Binder design against aminoglycoside N(6')-acetyltransferase type 1

The target was bacterial aminoglycoside N(6')-acetyltransferase type 1.

Target sequence: MTTAPHPPAFEIRVARVGDAPEISRLLAELRHPTSAESIASRWAAWSAEGNSALAAACPDGTLLGVATLHRTIVLHRPRPVGRITVLVVDERYRGRGIGRALVAAAESALAAAGCGLLEITSNLRLVEAHAFYEHLGYARSSFRFVKELA

Starting minibinder: DDDDDDDDSDADAAIARFVRLAGRRAARALGLPDPSDQLRFDLRNGLLIYRDADGEVYYFPAENILTPAEWRRFLRLLR

The predicted pose of the binder on its target:
């Protein structure tokens, strides 16, 4: 008999285009949700630009969370830079280590792809995200300036 | 004066034991030989990594394979 809750049984795998309905459901927790049809229609082009995703998946195909990743080559570093561009966990299952597991898997996958640095560019409402990523060993390193182009 | 070296060697052996334990449990659950070329342990990230016959990659947090007591002991050894 355990004395502490365990996360739901799940594995972390590379997301597939067939996951689009569940990815859409999870992304609805963001301010700008994206339909499953839109995700599916853009999947191949998005993937070809150095993007991928990891899914925390239950055996029945339900996703407990998703992390989208980007890998880019920069001229002034000897190894590519990896980025976590989205991290979302089903709100019903937060606090169970799923986000931590997704970040660990992203680090493993991006390191295997040759990345020497991993950056967080996810917009998780900065205050809450700071504590989460700092606990995982990420350091704040720079400010971002933005400008919308016409 | 070099007690740290001996402690590191003991910790390395203990870590290796947990890695083998997690691999054995995963191999059994997946119907694979133990050891299996399809399983690798990512010590840095605490993950067991499985590549299936089609080349799909799966990540299993060691936290989900080890008992909570084993996981806590494993984490202490990594520090």
């Amino acid at each position: 008999m355990t004395t502490a809750p365990h996360p739901p049984a799940f594995e972390i795998r590379v997301a597939r285009v067939g996951d689009a309905p569940e990815i859409s459901r999870l992304l609805a927790e963001l301010r700008h949700p994206t339909s499953a049809e839109s995700i599916a229609s853009r999947w191949a082009a998005w993937s070809a630009e150095g993007n991928s995703a990891l899914a925390a998946a239950c055996p029945d195909g339900t996703l407990l969370g998703v992390a989208t990743l980007h890998r880019t080559i920069v001229l002034h570093r000897p190894r590519p830079v990896g980025r976590i561009t989205v991290l979302v966990v089903d709100e019903r299952y937060r606090g169970r280590g799923i986000g931590r597991a997704l970040v660990a898997a992203a680090e493993s996958a991006l390191a295997a792809a040759g990345c020497g640095l991993l950056e967080i560019t996810s917009n998780l409402r900065l205050v809450e995200a700071h504590a989460f990523y700092e606990h995982l060993g990420y350091a704040r390193s720079s400010f971002r300036f933005v400008k919308e182009l016409a | 004066d070099d007690d740290d070296d001996d402690d590191d060697s003991d910790a390395d052996a203990a870590i290796a034991r947990f890695v083998r334990l997690a691999g054995r449990r995963a191999a059994r659950a997946l119907g694979l030989p133990d050891p299996s070329d399809q399983l690798r342990f990512d010590l840095r990230n605490g993950l067991l990594i499985y590549r299936d016959a089609d080349g799909e990659v799966y990540y299993f947090p060691a936290e989900n394979i080890l008992t909570p007591a084993e996981w806590r002991r494993f984490l202490r050894l990594l520090r």

All structures and binding effects described here were computed, and none was measured.

Swapping in p.Phe18Leu/p.Asn45Arg was predicted to leave the starting design a much weaker binder. Phe18, in the binder's first helix, had made no lasting contact with the target, while Asn45, in a loop, had rested against Ala104 on a target helix. The candidate could not be placed reliably on the target. Either a disturbed binder helix or the longer, charged loop residue might have been responsible, and the starting design remained the template.

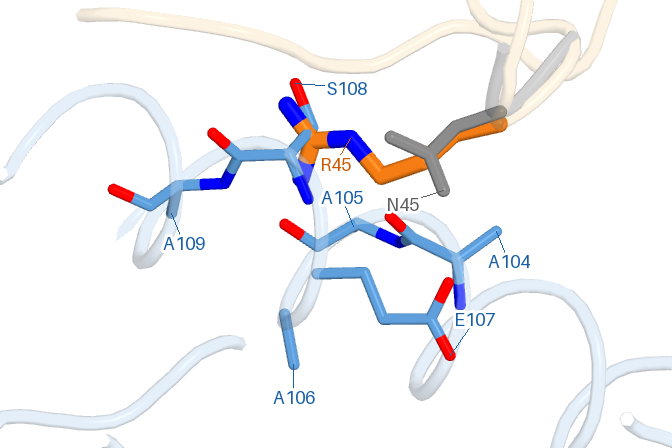
The p.Asn45Arg swap beside target Ala104, Glu107 and Ser108, overlaid on the template's pose, with the old side chain gray, the new one orange and target residues blue. Here and below, any dashes link polar atoms that lie close in one sampled model; only those that persist from model to model count as bonds in the text.

Predicted binding after p.Phe60Met/p.Pro61Leu was sharply reduced. Both positions lay in the binder's third strand, where Phe60 had leaned on target Glu11 and Pro61 had just grazed target Ala101. No convincing complex emerged. Losing a flat ring and a backbone-restraining proline together may have loosened this end of the strand.

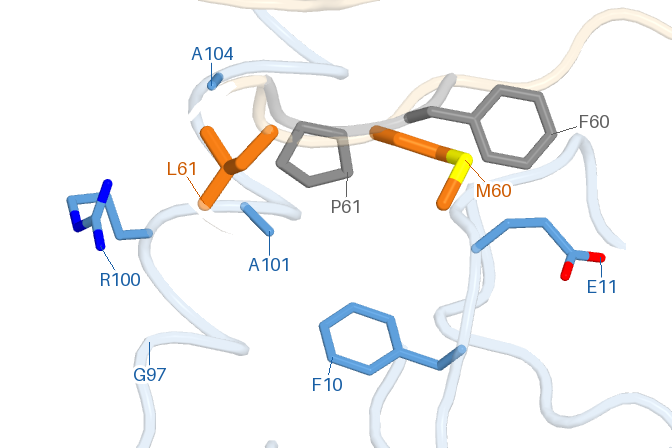
The p.Phe60Met/p.Pro61Leu swaps near target Phe10, Glu11 and Ala101.

For the binder carrying p.Tyr58Asp/p.Tyr59Glu, the modelled association was strongly disfavored relative to the template. In the same strand, Tyr58 had lain across target Glu11 and Arg13 and hydrogen-bonded to Arg16. Binder Tyr59 had paired its backbone with target Ile12 while packing against Ile12 and Ala105. With the acids in place, the binding mode became uncertain, probably because carboxylates are costly to bury and cannot cover the surface that rings do.

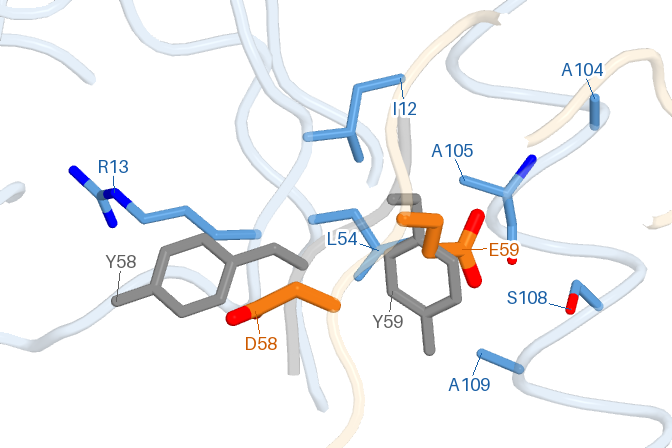
The p.Tyr58Asp/p.Tyr59Glu swaps near target Ile12, Arg13 and Ala105, overlaid on the template's pose.

Introducing p.Phe18Tyr/p.Gly31Leu gave a weaker predicted binder. Neither the helix position nor the loop position engaged the target consistently, before or after, so the contacts did not explain the loss. An effect on the binder's own fold was possible, since glycine permits loop conformations that leucine resists.

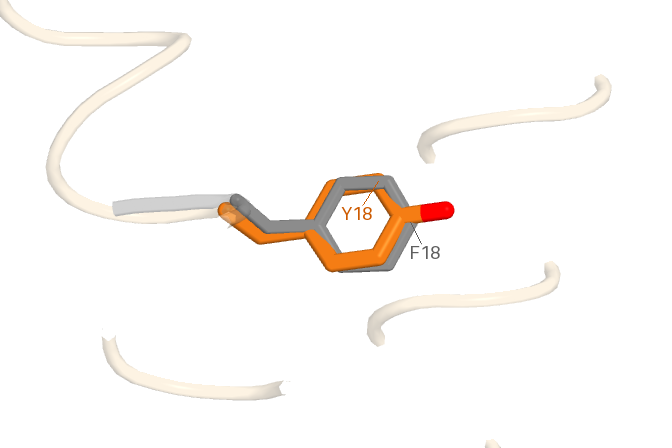
The p.Phe18Tyr swap, with no target residue close enough to be drawn.

Computed binding fell steeply after p.Leu47Gly/p.Tyr58Arg. Leu47, in the binder's second strand, had covered Ala104 and Ala105 on the target helix, and glycine offered no side chain to do so. The other swap put a positive charge where a ring had met target Arg13 and Arg16. Either could have accounted for the lack of a well-defined complex.

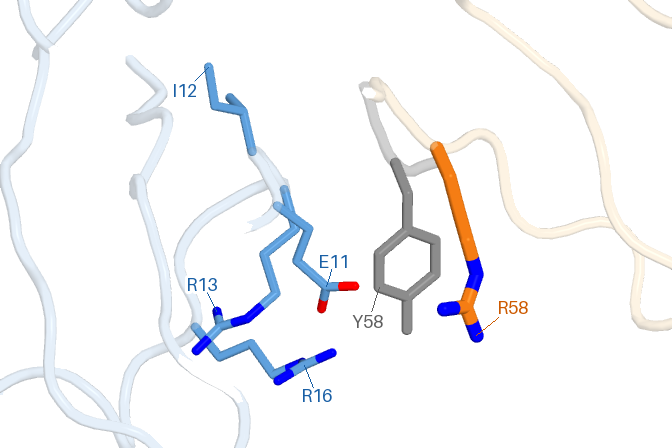
The p.Tyr58Arg swap facing target Glu11, Arg13 and Arg16, overlaid on the template's pose.

With p.Leu47Ala alone, the predicted association was far less favorable than the template's, and no dependable orientation was found. This isolated the importance of binder Leu47. Target Ala104 and Ala105 offer only methyl groups, so the binder presumably had to supply most of the nonpolar bulk between strand and helix, and another alanine was too short.

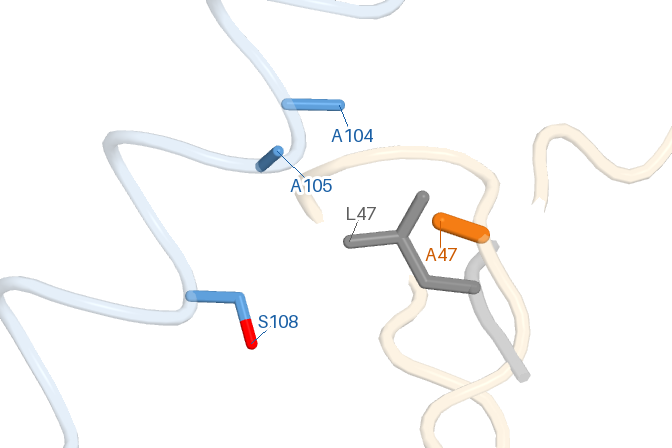
The p.Leu47Ala swap opposite target Ala104, Ala105 and Ser108, overlaid on the template's pose.

Swapping in p.Leu47Phe/p.Tyr58Leu was expected to weaken the binder greatly. Both new side chains were hydrophobic, yet the model could not settle on a complex. Phenylalanine may have been too bulky against target Ala104 and Ala105, while leucine could not reproduce the tyrosine's hydrogen bond to target Arg16. The two effects could not be separated.

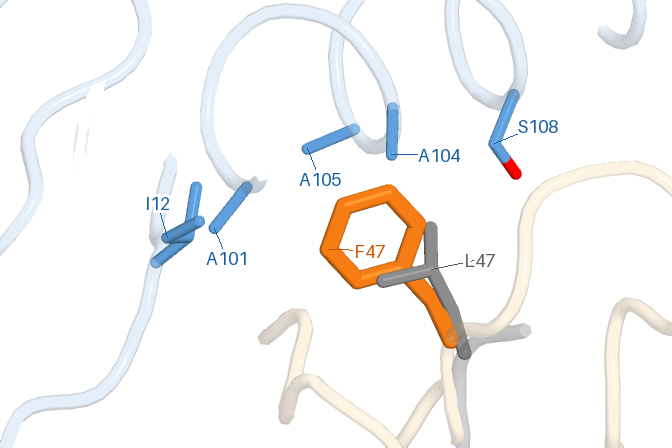
The p.Leu47Phe swap near target Ile12, Ala104 and Ala105, overlaid on the template's pose.

Modelled binding after p.Ile49Ser/p.Pro61Leu was also much reduced, with no trustworthy placement. Ile49, in the binder's second strand, had only brushed target Ser108, much as Pro61 had brushed target Ala101. Such light contacts hardly explained so large a loss. Isoleucine favors strands and proline limits backbone motion, so the damage may have been to the binder's shape.

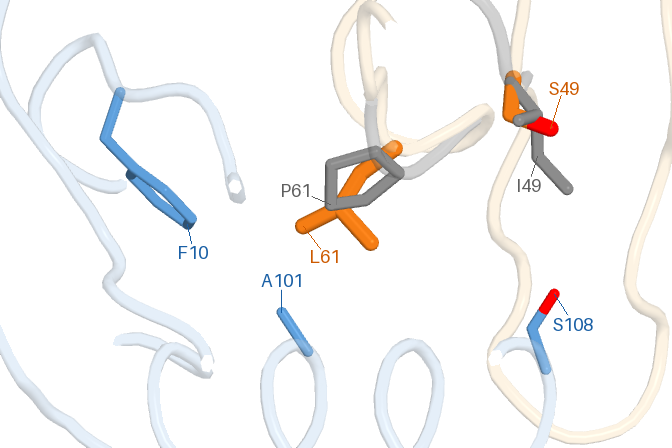
The p.Ile49Ser/p.Pro61Leu swaps near target Phe10, Ala101 and Ser108, overlaid on the template's pose.

For the candidate carrying p.Tyr58Met/p.Tyr59Asn, the computed association was heavily disfavored, and its position on the target was unresolved. Methionine lacked a hydroxyl for target Arg16, and asparagine was small and polar for the space by target Ile12 and Ala105. Because these replacements were neutral, added charge was evidently not the only way to upset this pair of tyrosines.

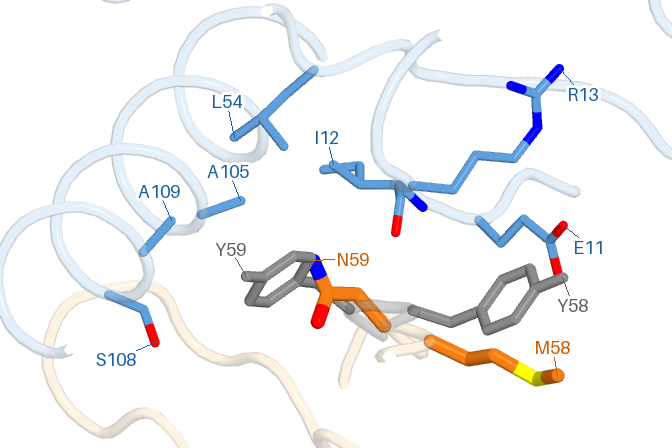
The p.Tyr58Met/p.Tyr59Asn swaps near target Glu11, Ile12, Arg13 and Ala105, overlaid on the template's pose.

The single swap p.Asn64Gln left a weaker predicted binder. Asn64, in the loop after the binder's third strand, had scarcely reached target Phe10. The longer glutamine packed against it, and binder Leu30 gained a contact with target Glu11. Those additions did not account for the decline, although a flexible polar amide may simply have been a poor partner for a phenyl ring.

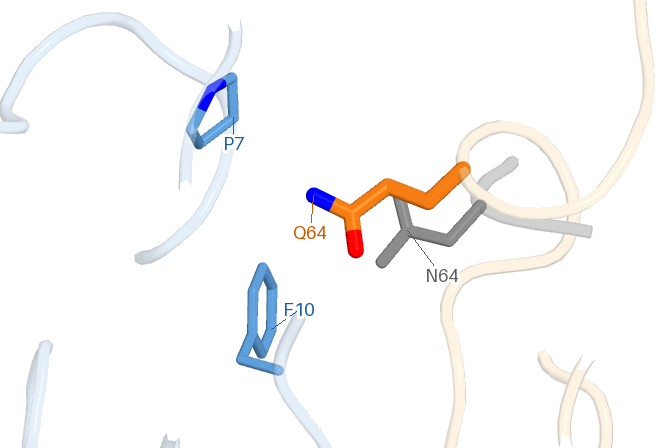
The p.Asn64Gln swap beside target Pro7 and Phe10.

Predicted binding dropped drastically after p.Tyr59Ser, and the candidate had no clear binding mode. Serine could in principle have made the same backbone hydrogen bond to target Ile12, so this swap pointed to the side chain. The ring probably supported the strand pairing by bridging Ile12 on the target's strand and Ala105 on its helix.

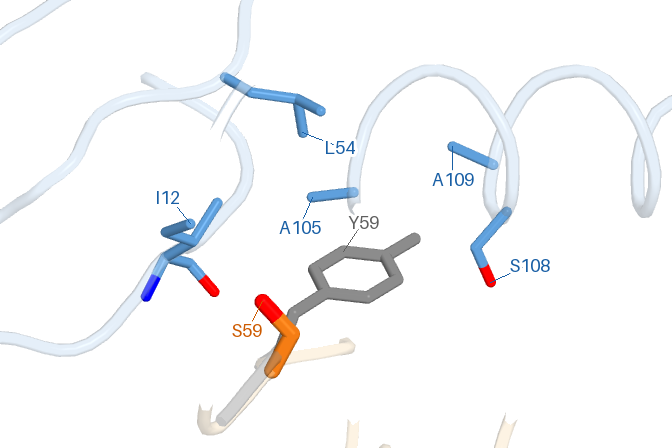
The p.Tyr59Ser swap near target Ile12, Ala105 and Ser108, overlaid on the template's pose.

With p.Phe60Tyr/p.Asn64Phe, the modelled association was favored over the template. Binder Tyr60 kept the ring against target Glu11 and added a hydrogen bond to it, as a hydroxyl near a carboxylate often can. Binder Phe64 packed on target Phe10 and Gly97, where the asparagine had made only glancing contact with Phe10. A ring plausibly suited this aromatic and glycine surface better than either amide, though the credit could not be divided between the swaps. This candidate became the template.

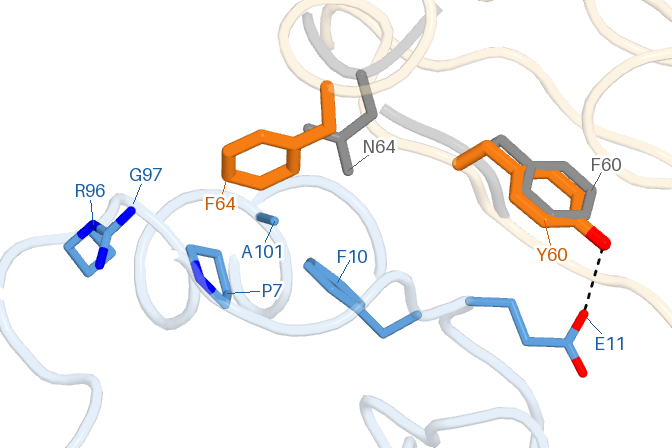
The p.Phe60Tyr/p.Asn64Phe swaps among target Phe10, Glu11, Arg96 and Gly97.

Swapping p.Asp42Gln/p.Leu47Ser into that template was predicted to make a far weaker binder. Asp42, in the binder's first strand, had hydrogen-bonded to target Ser108, and Leu47 had packed on target Ala104. No reliable complex remained. A small polar residue in place of the leucine could have been enough, given the alanine result, so little could be concluded about Asp42.

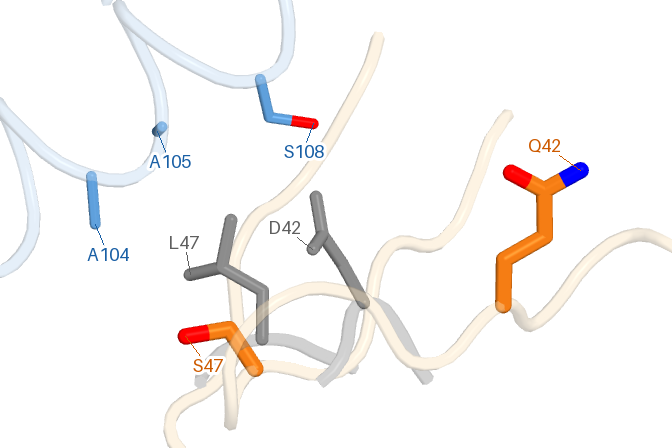
The p.Asp42Gln/p.Leu47Ser swaps opposite target Ala104, Ala105 and Ser108, overlaid on the template's pose.

Computed binding improved after p.Leu30Phe. In the template, Leu30 of the binder's first helix had held no persistent contact with the target, whereas the phenylalanine packed against target Phe10. The larger, flatter side chain apparently closed the gap and gave Phe10 another aromatic neighbor alongside binder Phe64. The gain belonged to this swap alone, and it was carried forward.

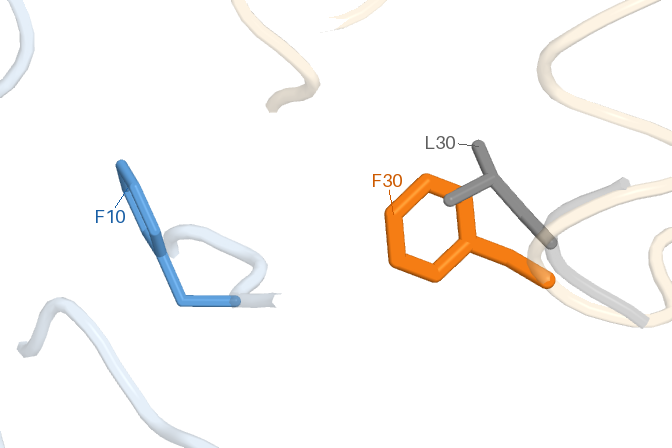
The p.Leu30Phe swap beside target Phe10.

For the binder carrying p.Gln38Asn/p.Ile65Tyr, the predicted association was more favorable than the template's. Neither loop position had engaged the target steadily, and Asn38 still did not. Binder Tyr65, however, hydrogen-bonded to the backbone of target Phe10, something an isoleucine side chain cannot do, and binder Phe30 gained packing on target Cys58. The tyrosine was the likelier contributor, but it was not tested alone. Both swaps entered the template.

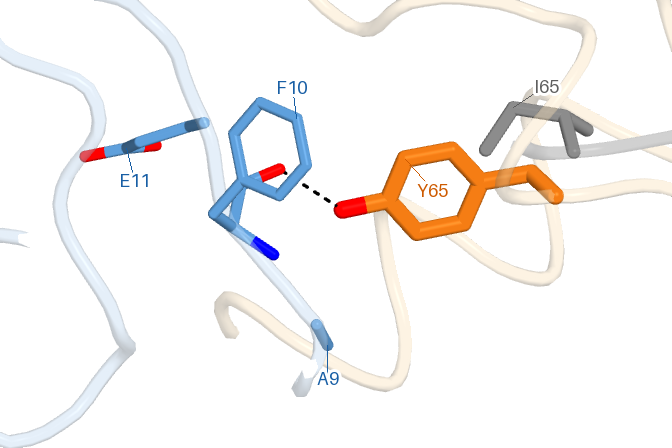
The p.Ile65Tyr swap near target Ala9, Phe10 and Glu11.

Introducing p.Asp34Asn/p.Asn45Arg gave a stronger predicted binder, and both swaps were kept. Binder loop position 34 had no regular target contact in either form. Arg45 retained the asparagine's packing on target Ala104, extended along Glu107 and Ser108, and formed a salt bridge with Glu107, while binder Asp42 lost its hydrogen bond to Ser108. The new charge pair probably outweighed that loss, though removing the charge at position 34 may also have mattered. The same arginine had accompanied a large predicted loss when paired with p.Phe18Leu, which suggested that either that partner was at fault or the arginine needed the improved template.

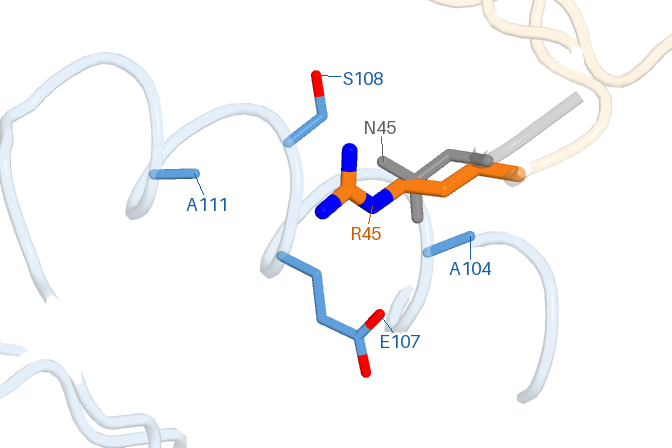
The p.Asn45Arg swap alongside target Ala104, Glu107, Ser108 and Ala111.

That candidate was the best overall, with a confidently modelled interface and much stronger predicted binding than the start. It carried p.Leu30Phe/p.Asp34Asn/p.Gln38Asn/p.Asn45Arg/p.Phe60Tyr/p.Asn64Phe/p.Ile65Tyr.

Final minibinder: DDDDDDDDSDADAAIARFVRLAGRRAARAFGLPNPSDNLRFDLRRGLLIYRDADGEVYYYPAEFYLTPAEWRRFLRLLR

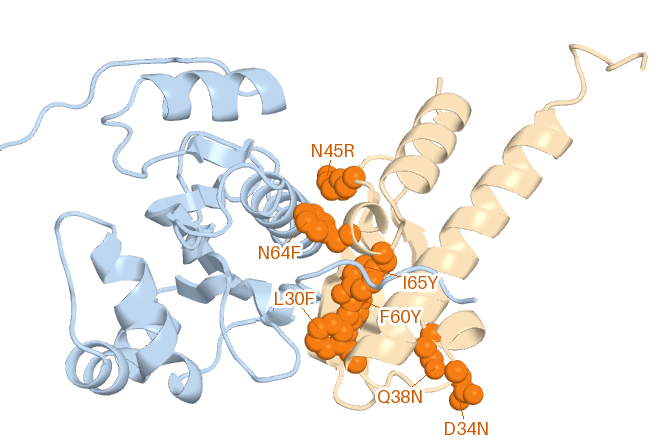
The whole final complex, with the target pale blue, the binder pale orange and side chains that differ from the start as orange spheres.

The predictions favored a binder that paired a strand with the target at Ile12 and covered the neighboring helix. Binder Tyr59 and Leu47 were the clearest anchors, supplying a large ring against target Ile12 and Ala105 and a branched aliphatic side chain over Ala104 and Ala105. Tyrosines at binder positions 58 and 60 combined packing on the target strand with hydrogen bonds to Arg16 and Glu11, respectively, although neither position was changed alone.

Around target Phe10, the models favored aromatic residues. In the final complex, binder Phe30 covered target Ala9, Phe10, Glu11, Cys58 and Pro59, and binder Phe64 lay against target Phe10, Arg96, Gly97 and Ile98. Binder Tyr65 bonded to the Phe10 backbone, and binder Pro61 sat between Phe10 and target Ala101. Along the helix, complementary charges paired binder Arg45 with target Glu107 and binder Glu63 with target Arg100.

The predictions argued against small or polar replacements at binder positions 47 and 59, and against glutamine at 64. Less directly, since those swaps always came in pairs, they also discouraged giving up the ring at 58, the proline at 61 or the phenylalanine at 18.